# Tuning a nanobody against a Flavobacterium protein

The target is a carboxypeptidase-like regulatory domain-containing protein from Flavobacterium sp., possibly just one domain of it. Its binding site consists of short stretches of strand and the loops around them. All structures and binding effects here are computed estimates that experiments would have to confirm.

Target sequence: MRFNQFILGLLFTIIGTSVVNAQTIKGIVTDENGQGLAFSNVVDKATSNGVTTDAKGNFEIKVGGFPATLIAKYVGYQNKTIEVTNATEAIVFKLDTNNSLDEVVVTGNRSKVRMY

Starting nanobody (VHH) sequence: QVQLVESGGGLVQTGDSLRLSCAASGRTSSIYEMGWFRQAPGKERELVAAINWSSGSTYYADFAKGRFTISRDNAKNMLYLRMSSLKPEDTAVYYCAAIARIYVGGTPGTAAYWGQGTQVTVSS

The two are predicted to dock like this:
Amino acid sequence: MRFNQFILGLLFTIIGTSVVNAQTIKGIVTDENGQGLAFSNVVDKATSNGVTTDAKGNFEIKVGGFPATLIAKYVGYQNKTIEVTNATEAIVFKLDTNNSLDEVVVTGNRSKVRMY
Amino acid sequence: QVQLVESGGGLVQTGDSLRLSCAASGRTSSIYEMGWFRQAPGKERELVAAINWSSGSTYYADFAKGRFTISRDNAKNMLYLRMSSLKPEDTAVYYCAAIARIYVGGTPGTAAYWGQGTQVTVSS
């Protein structure tokens, strides 16, 4: 838990007193069985900036404020989006594989055809 | 920003050893961690091993402990996986991956980069 206080905010808060901490979101990205997905991307939709998960699937990402919209992306899996309203609880992205979904397309239409 | 090319895959017999290599190019100074993943037909991609690029600290999946060794050569920007005591269940496409530092609009972050994979087939 990185609540040793938002030192960066304290270092440069000449303008005031408001932004002091708690803008770090922690979480994990997992498959359907709860197994961590290493080297996944977690992106802040507002800025397009992001971080990657560690070998156990854990991540920490800093955001400019709440609500924040985060997108988890992993090769072979469907993207998942979560809107985060506060930093007090860890976020869990449970991703679903693309195996049951043909994402491309077909037919007119190329939808519905498996595209691997 | 970072390109990864694997090599060293092939057809081998149960019990054999094989060494995979991965050459990194592009903005390699931004690489912070690298790893090997594998994906067998009909299965999800899974971590095999990872190594912190600067410290050399390693992490292994349970199935790899004692049989596989990850290593790197920072000067040549090479990642290696030595696999020994290979079994048919090790048959998969093996992927090299890197985590690199990036900047988006002046804001620091990280991103993952992937190679196209090298096939390893272990026959009975």

Numbering is sequential along each chain and follows no antibody scheme. At the start, binder E33, F37, A97, I99 and W114 gather around target F39, while the binder's CDR3 loop runs along target N49 to T52. Framework and CDR2 residues reach target A55, V75 and Y77.

Each step applies substitutions to the binder that is best so far, called the working design.

## Step 1

Suppose we introduce I99K/P108D/A111K in CDR3. What happens to binding?

Predicted binding increases greatly. Like isoleucine, K99 packs against target F39 and T52, but it adds a hydrogen bond to the backbone of target T53. Lysine plausibly suits this spot because its long hydrocarbon stem ends in a donor. D108 keeps a backbone hydrogen bond to target N49, K111 only grazes target N41 and T52, and binder Y32 gains a hydrogen bond to T52. The credit cannot be divided, and all three substitutions enter the working design.

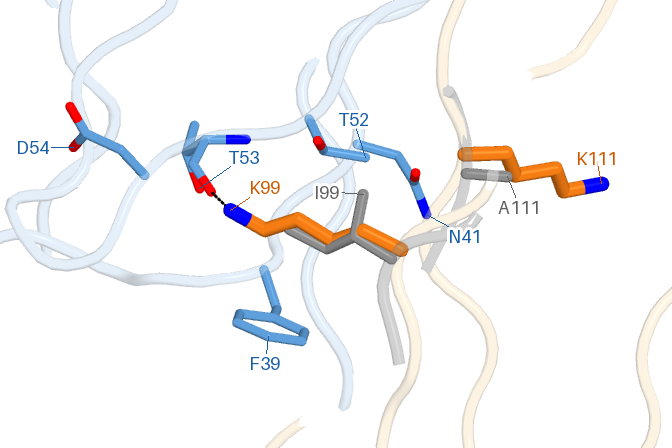
I99K and A111K near target F39, N41, T52 and T53, with old side chains gray, new ones orange and target residues blue. The close-ups each come from a single predicted structure, whose polar contacts are dashed; only those that persist from model to model count as bonds in the text.

## Step 2

Weaker or stronger: the binder with Y32N/I102T/A112P?

Neither, as predicted binding is about the same. N32 in CDR1 loses the hydrogen bond to target T52, and T102 in CDR3 gives up a marginal contact. Also in CDR3, A112 packed on target F39 and hydrogen-bonded through its backbone to target N41. Proline, which has no backbone NH, packs on target N41 and T52 instead. The new packing may offset the losses. The working design is unchanged.

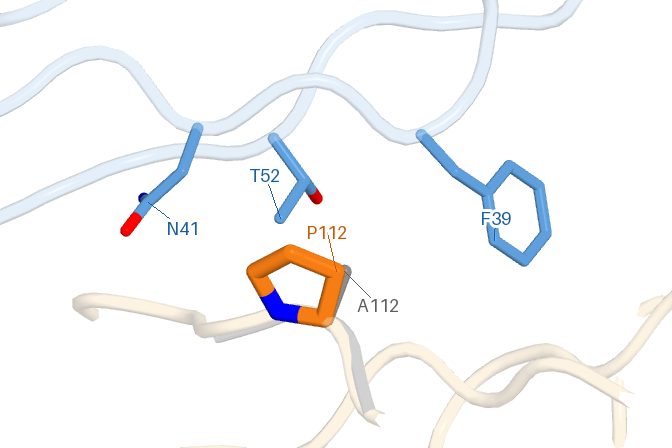
A112P beside target F39, N41 and T52, with the old binder laid onto the new pose.

## Step 3

Is the binder worse after A97G/G109P/T110F than the working design?

Yes, it is predicted to bind far worse, and no reliable pose emerges. In the working design's CDR3, A97 rests on target F39, G109 skims target N49 and G50, and T110 hydrogen-bonds to target G50, V51 and T52. Phenylalanine removes a hydroxyl and adds bulk, while proline restricts the neighboring backbone. Either could disturb the pairing with the target strand. The set is dropped.

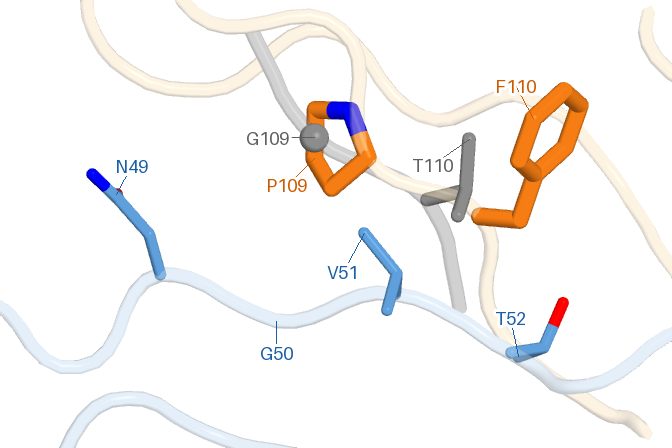
T110F and G109P beside target N49, G50, V51 and T52.

## Step 4

What does S55D/T110D do to the interaction with the target?

It loosens the modelled interaction, so neither substitution is kept. Position 55 in CDR2 makes no lasting contact before or after. D110 retains hydrogen bonds to target G50 and T52, and packs on target V51 in place of a backbone bond to it. With so much preserved, the cost may lie in partly burying a charge where neutral threonine sat.

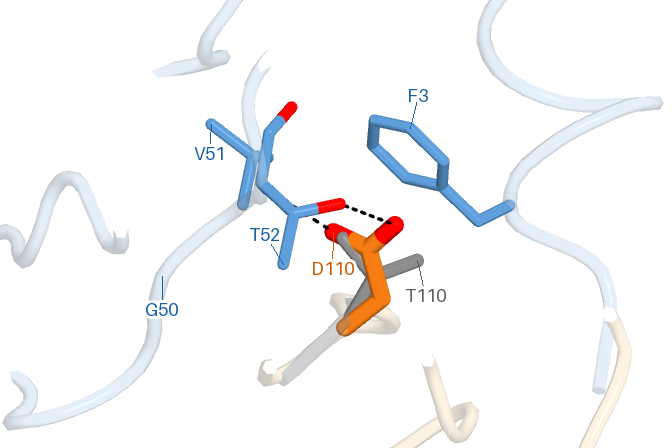
T110D with target G50, V51 and T52.

## Step 5

If we make Y32K/T107Q, how does binding respond?

Predicted binding increases. K32 gives up tyrosine's hydrogen bond to target T52, and Q107 in CDR3 makes the same backbone bond to target N49 as threonine did. Elsewhere, binder Y59 packs on target A55 and binder T110 on target T52. The substituted residues' own contacts do not explain the gain, though as in step 2, Y32 appears dispensable. Both substitutions join the working design.

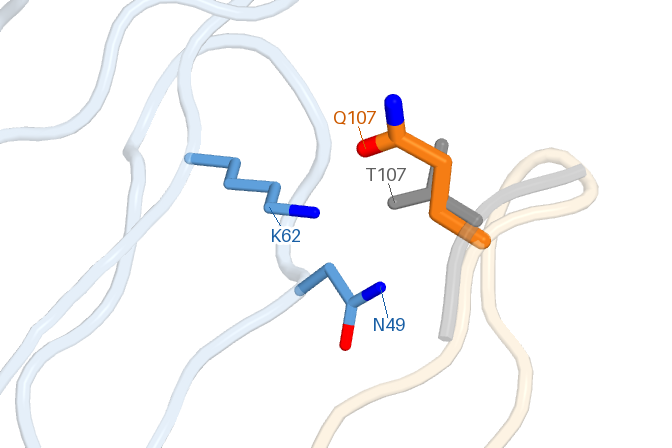
T107Q with target N49 and K62.

## Step 6

Does A97G/K99L make the binder weaker or stronger?

Much weaker, by prediction. Without its methyl group, G97 hardly reaches target F39. L99 still packs on target F39 and T52, but cannot hydrogen-bond to the backbone of target T53. Binder V104 and Q107 also lose contacts with target N49, suggesting that the effects spread along CDR3. The working design stands.

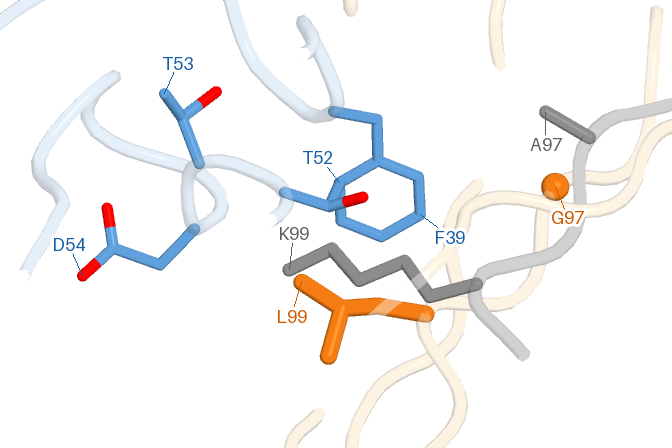
K99L and A97G near target F39, T52, T53 and D54.

## Step 7

Does T110I/K111L leave a worse binder than the working design?

Yes, computed binding is far worse, and the pair is discarded. Isoleucine is branched like threonine, pairs backbones with target G50 and V51, and packs on target V51 and T52. Lacking a hydroxyl, however, it loses the hydrogen bonds to T52. L111 packs on target N41, which lysine only brushed. Nonpolar packing seems a poor trade for those bonds.

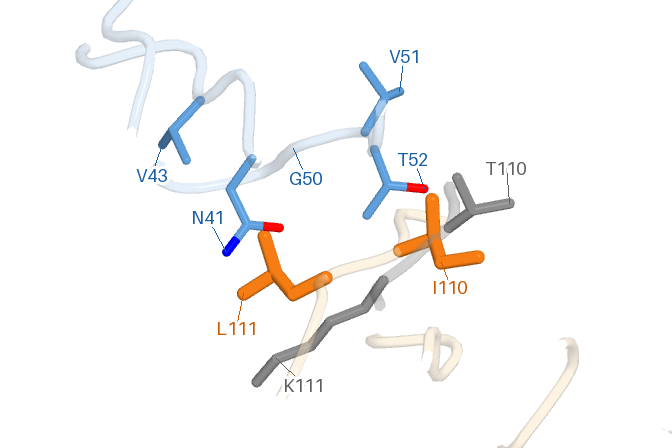
T110I and K111L beside target N41, G50, V51 and T52.

## Step 8

How does V104T/K111A affect the interaction?

The predicted interaction loosens. V104 in CDR3 packed on target N49 and made a backbone hydrogen bond to it, whereas the similarly sized but polar T104 only skims target S48 and N49. Binder Q107 loses its bond to N49 too. A111 stays as peripheral as lysine, so the visible losses lie mainly near position 104, though removing a charge could also matter. Neither substitution is kept.

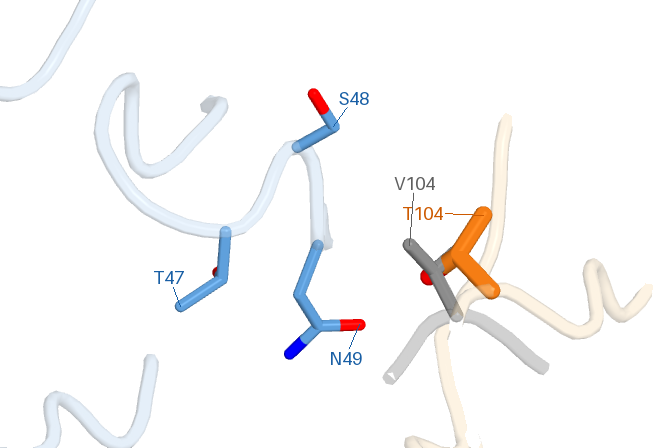
V104T beside target T47, S48 and N49.

## Step 9

Suppose we introduce Y59W/K99L/G109P. What happens to binding?

Predicted binding falls sharply, and the model cannot place the binder with confidence. Tryptophan enlarges the CDR2 residue that lay against target A55, leucine removes the donor to target T53, and proline stiffens the backbone next to binder T110. K99L and G109P each appeared in an earlier large loss, so little can be concluded about Y59W. The working design stays.

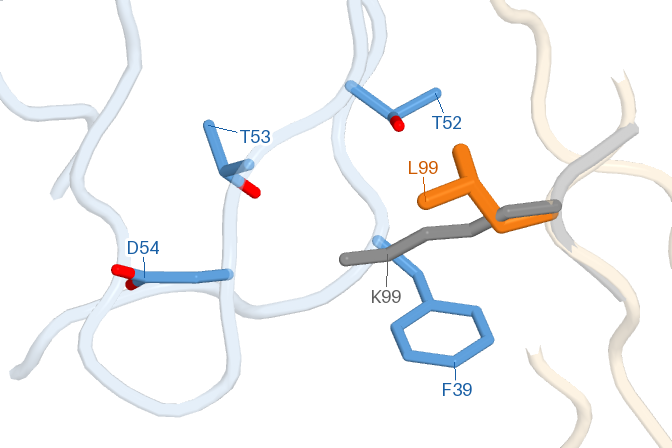
K99L near target F39, T52 and T53, with the variant laid onto the earlier design's pose.

## Step 10

Weaker or stronger: the binder with G109Y/A112W?

Far weaker in the prediction, with no dependable pose. Two very small CDR3 residues become large aromatics: G109 lay next to target N49 and G50, and A112 fitted against target F39 and N41. Crowding is a likely cause, since the compact proline was tolerated at 112 in step 2. The pair is set aside.

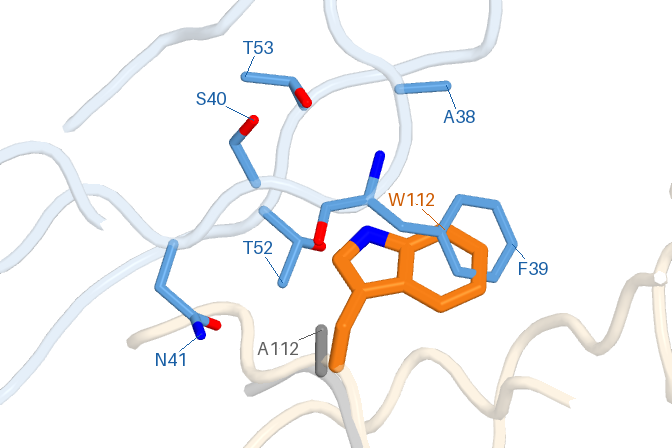
A112W near target F39, N41 and T52, with the variant laid onto the earlier design's pose.

## Step 11

Is the binder worse after K99W/Q107T?

Yes, it is expected to bind far worse, and its placement is uncertain. Q107T restores a threonine that made the same backbone bond to target N49 in earlier designs. Suspicion therefore falls more on W99, whose rigid rings may not reproduce lysine's reach past target F39 and T52 to T53. The working design is retained.

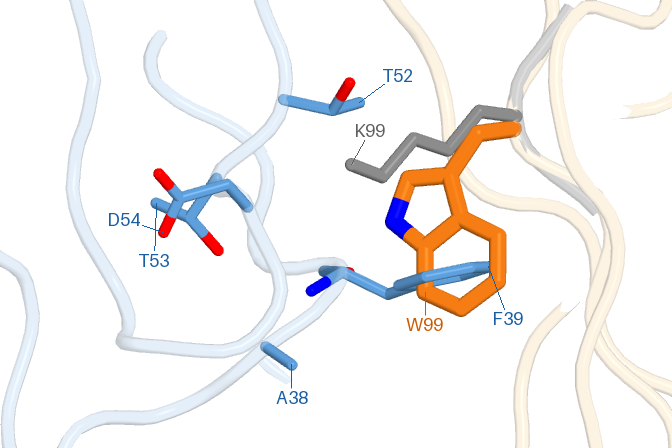
K99W near target F39, T52 and T53, with the variant laid onto the earlier design's pose.

## Step 12

What does G35S/K99N/A112R do to the interaction?

It greatly loosens the predicted interaction, leaving no trustworthy pose. All three positions border target F39, although G35 in CDR1 only grazed it. N99 can donate hydrogen bonds but is probably too short to reach target T53, and R112 brings bulk and charge to alanine's small site. None is carried forward.

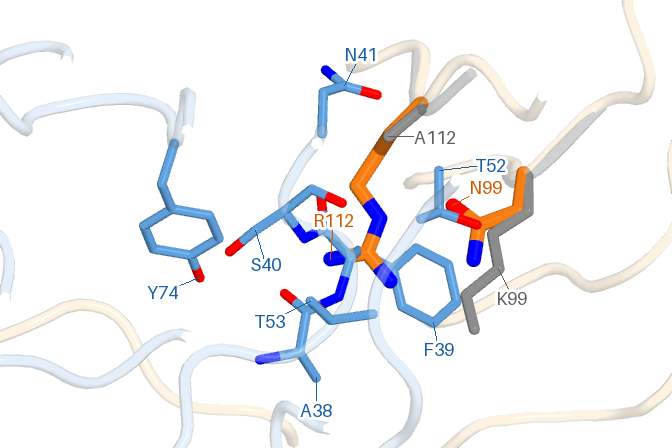
K99N and A112R near target F39, N41, T52 and T53, with the variant laid onto the earlier design's pose.

## Step 13

With A97Y/V104L/Q107T, what becomes of binding?

Computed binding decreases steeply, and the binder has no well-defined position. Y97 puts a ring where a methyl met target F39, which could overfill that space. L104 and T107 alter residues that held target N49. Their separate effects are unknown, and the set is dropped.

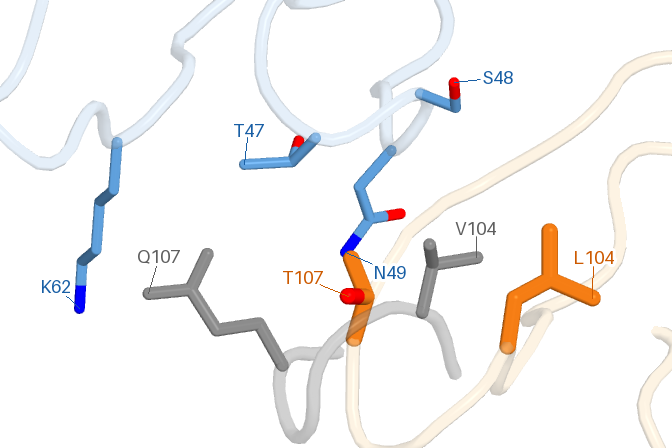
V104L and Q107T near target T47, S48 and N49, with the variant laid onto the earlier design's pose.

## Step 14

Is the binder with K99L/Y103F weaker or stronger?

Much weaker, according to the model. Position 103 in CDR3 has no steady target contact with either ring, making this the clearest view of position 99. Leucine packs on target F39, T52 and now D54, but loses the hydrogen bond to target T53. Binder E44 and R45 also lose contacts with target Y77 and V75, respectively. Packing apparently cannot replace lysine's charged tip, and the working design stands.

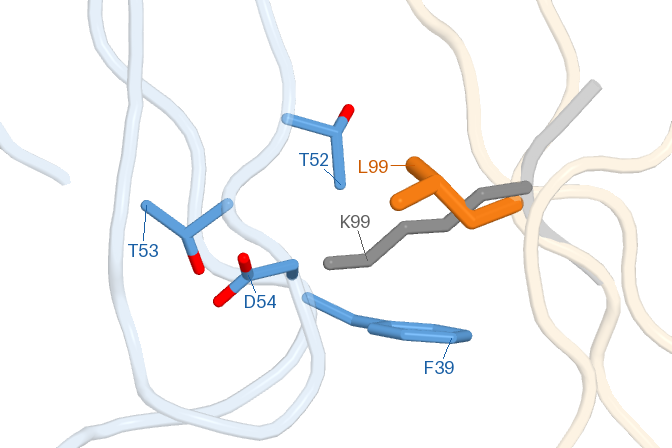
K99L near target F39, T52, T53 and D54, with the old binder laid onto the new pose.

## Step 15

Does G35P/V104T give a worse binder than the working design?

Yes, predicted binding is worse, despite some new contacts. P35 packs on target F39, and T104 this time keeps its hold on target N49 while adding hydrogen bonds to the backbone of target T47 and N49. Meanwhile, binder E33 leaves F39, and binder L47 and Y59 leave target A55. These losses may outweigh the gains, perhaps because proline distorts the binder's backbone. The pair is not kept.

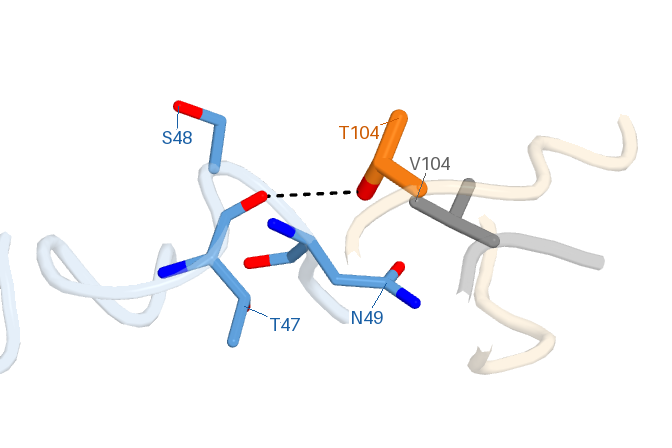
V104T with target T47, S48 and N49.

## Step 16

How does M34P/K99Y/V104I change the interaction?

The modelled interaction loosens greatly, and no convincing pose is found. M34 in CDR1 scarcely met target F39, but proline there may upset the fold. Y99 replaces the flexible donor to target T53 with a stiff ring, and I104 adds a carbon beside target N49. The result fits the other losses at 99 without isolating a cause. The working design remains.

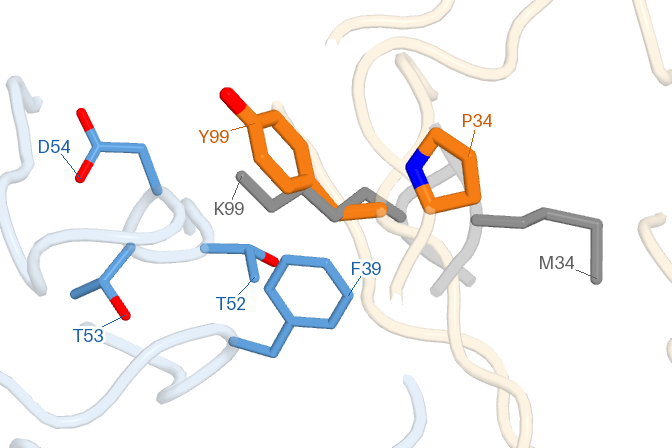
K99Y and M34P with target F39, T52, T53 and D54.

## Step 17

Suppose we introduce A97V/A98I/A112D. What happens to binding?

Predicted binding drops a long way, and the pose is unresolved. These three CDR3 alanines lay against or near target F39. Branched side chains at 97 and 98 may crowd the base of the loop, while D112 places a charge beside the target's aromatic ring. The set is discarded.

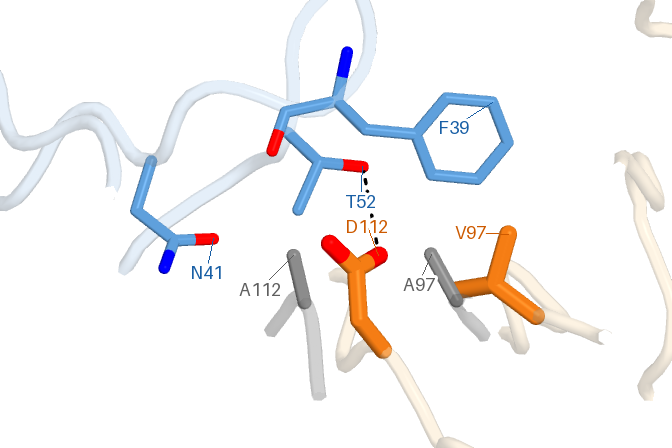
A112D and A97V near target F39, N41 and T52.

## The best design and what the target favors

The best design comes from step 5 and carries Y32K/I99K/T107Q/P108D/A111K. It is predicted to bind far better than the start, with a confidently modelled interface.

Final sequence: QVQLVESGGGLVQTGDSLRLSCAASGRTSSIKEMGWFRQAPGKERELVAAINWSSGSTYYADFAKGRFTISRDNAKNMLYLRMSSLKPEDTAVYYCAAKARIYVGGQDGTKAYWGQGTQVTVSS

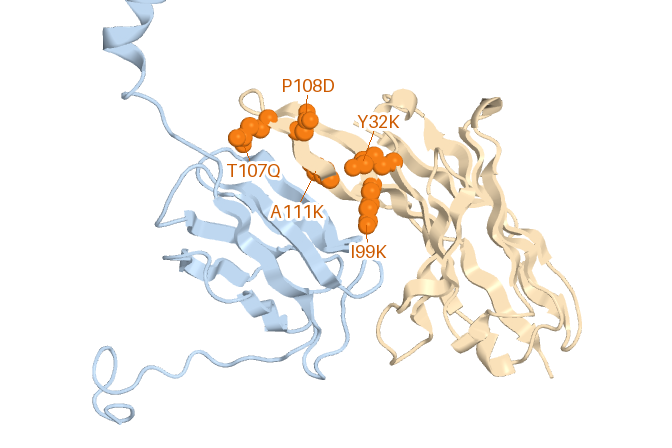
The final complex, with the target pale blue, the binder pale orange and side chains that differ from the start as orange spheres.

Because substitutions came in groups, preferences at single positions are inferences. The predictions favor a close fit around target F39, with binder E33, F37 and W114 joined by alanine at 97 and a compact residue at 112. At binder position 99 they favor lysine, which both packs and reaches the backbone of target T53. Every variant replacing it fares far worse.

Along the target strand, they favor small, neutral, hydroxyl-bearing T110 against target G50 and T52, with flexible G109 before it. Binder V104 and the backbone of Q107 hold target N49, while binder L47 and Y59 cover target A55.

The predictions argue against bulk at binder positions 97, 109 and 112, charge at 110 or 112, purely nonpolar side chains at 99 or 110, and proline at 34, 35 or 109. Extra contacts seem to be of little use when they displace the packing and hydrogen bonds already in place.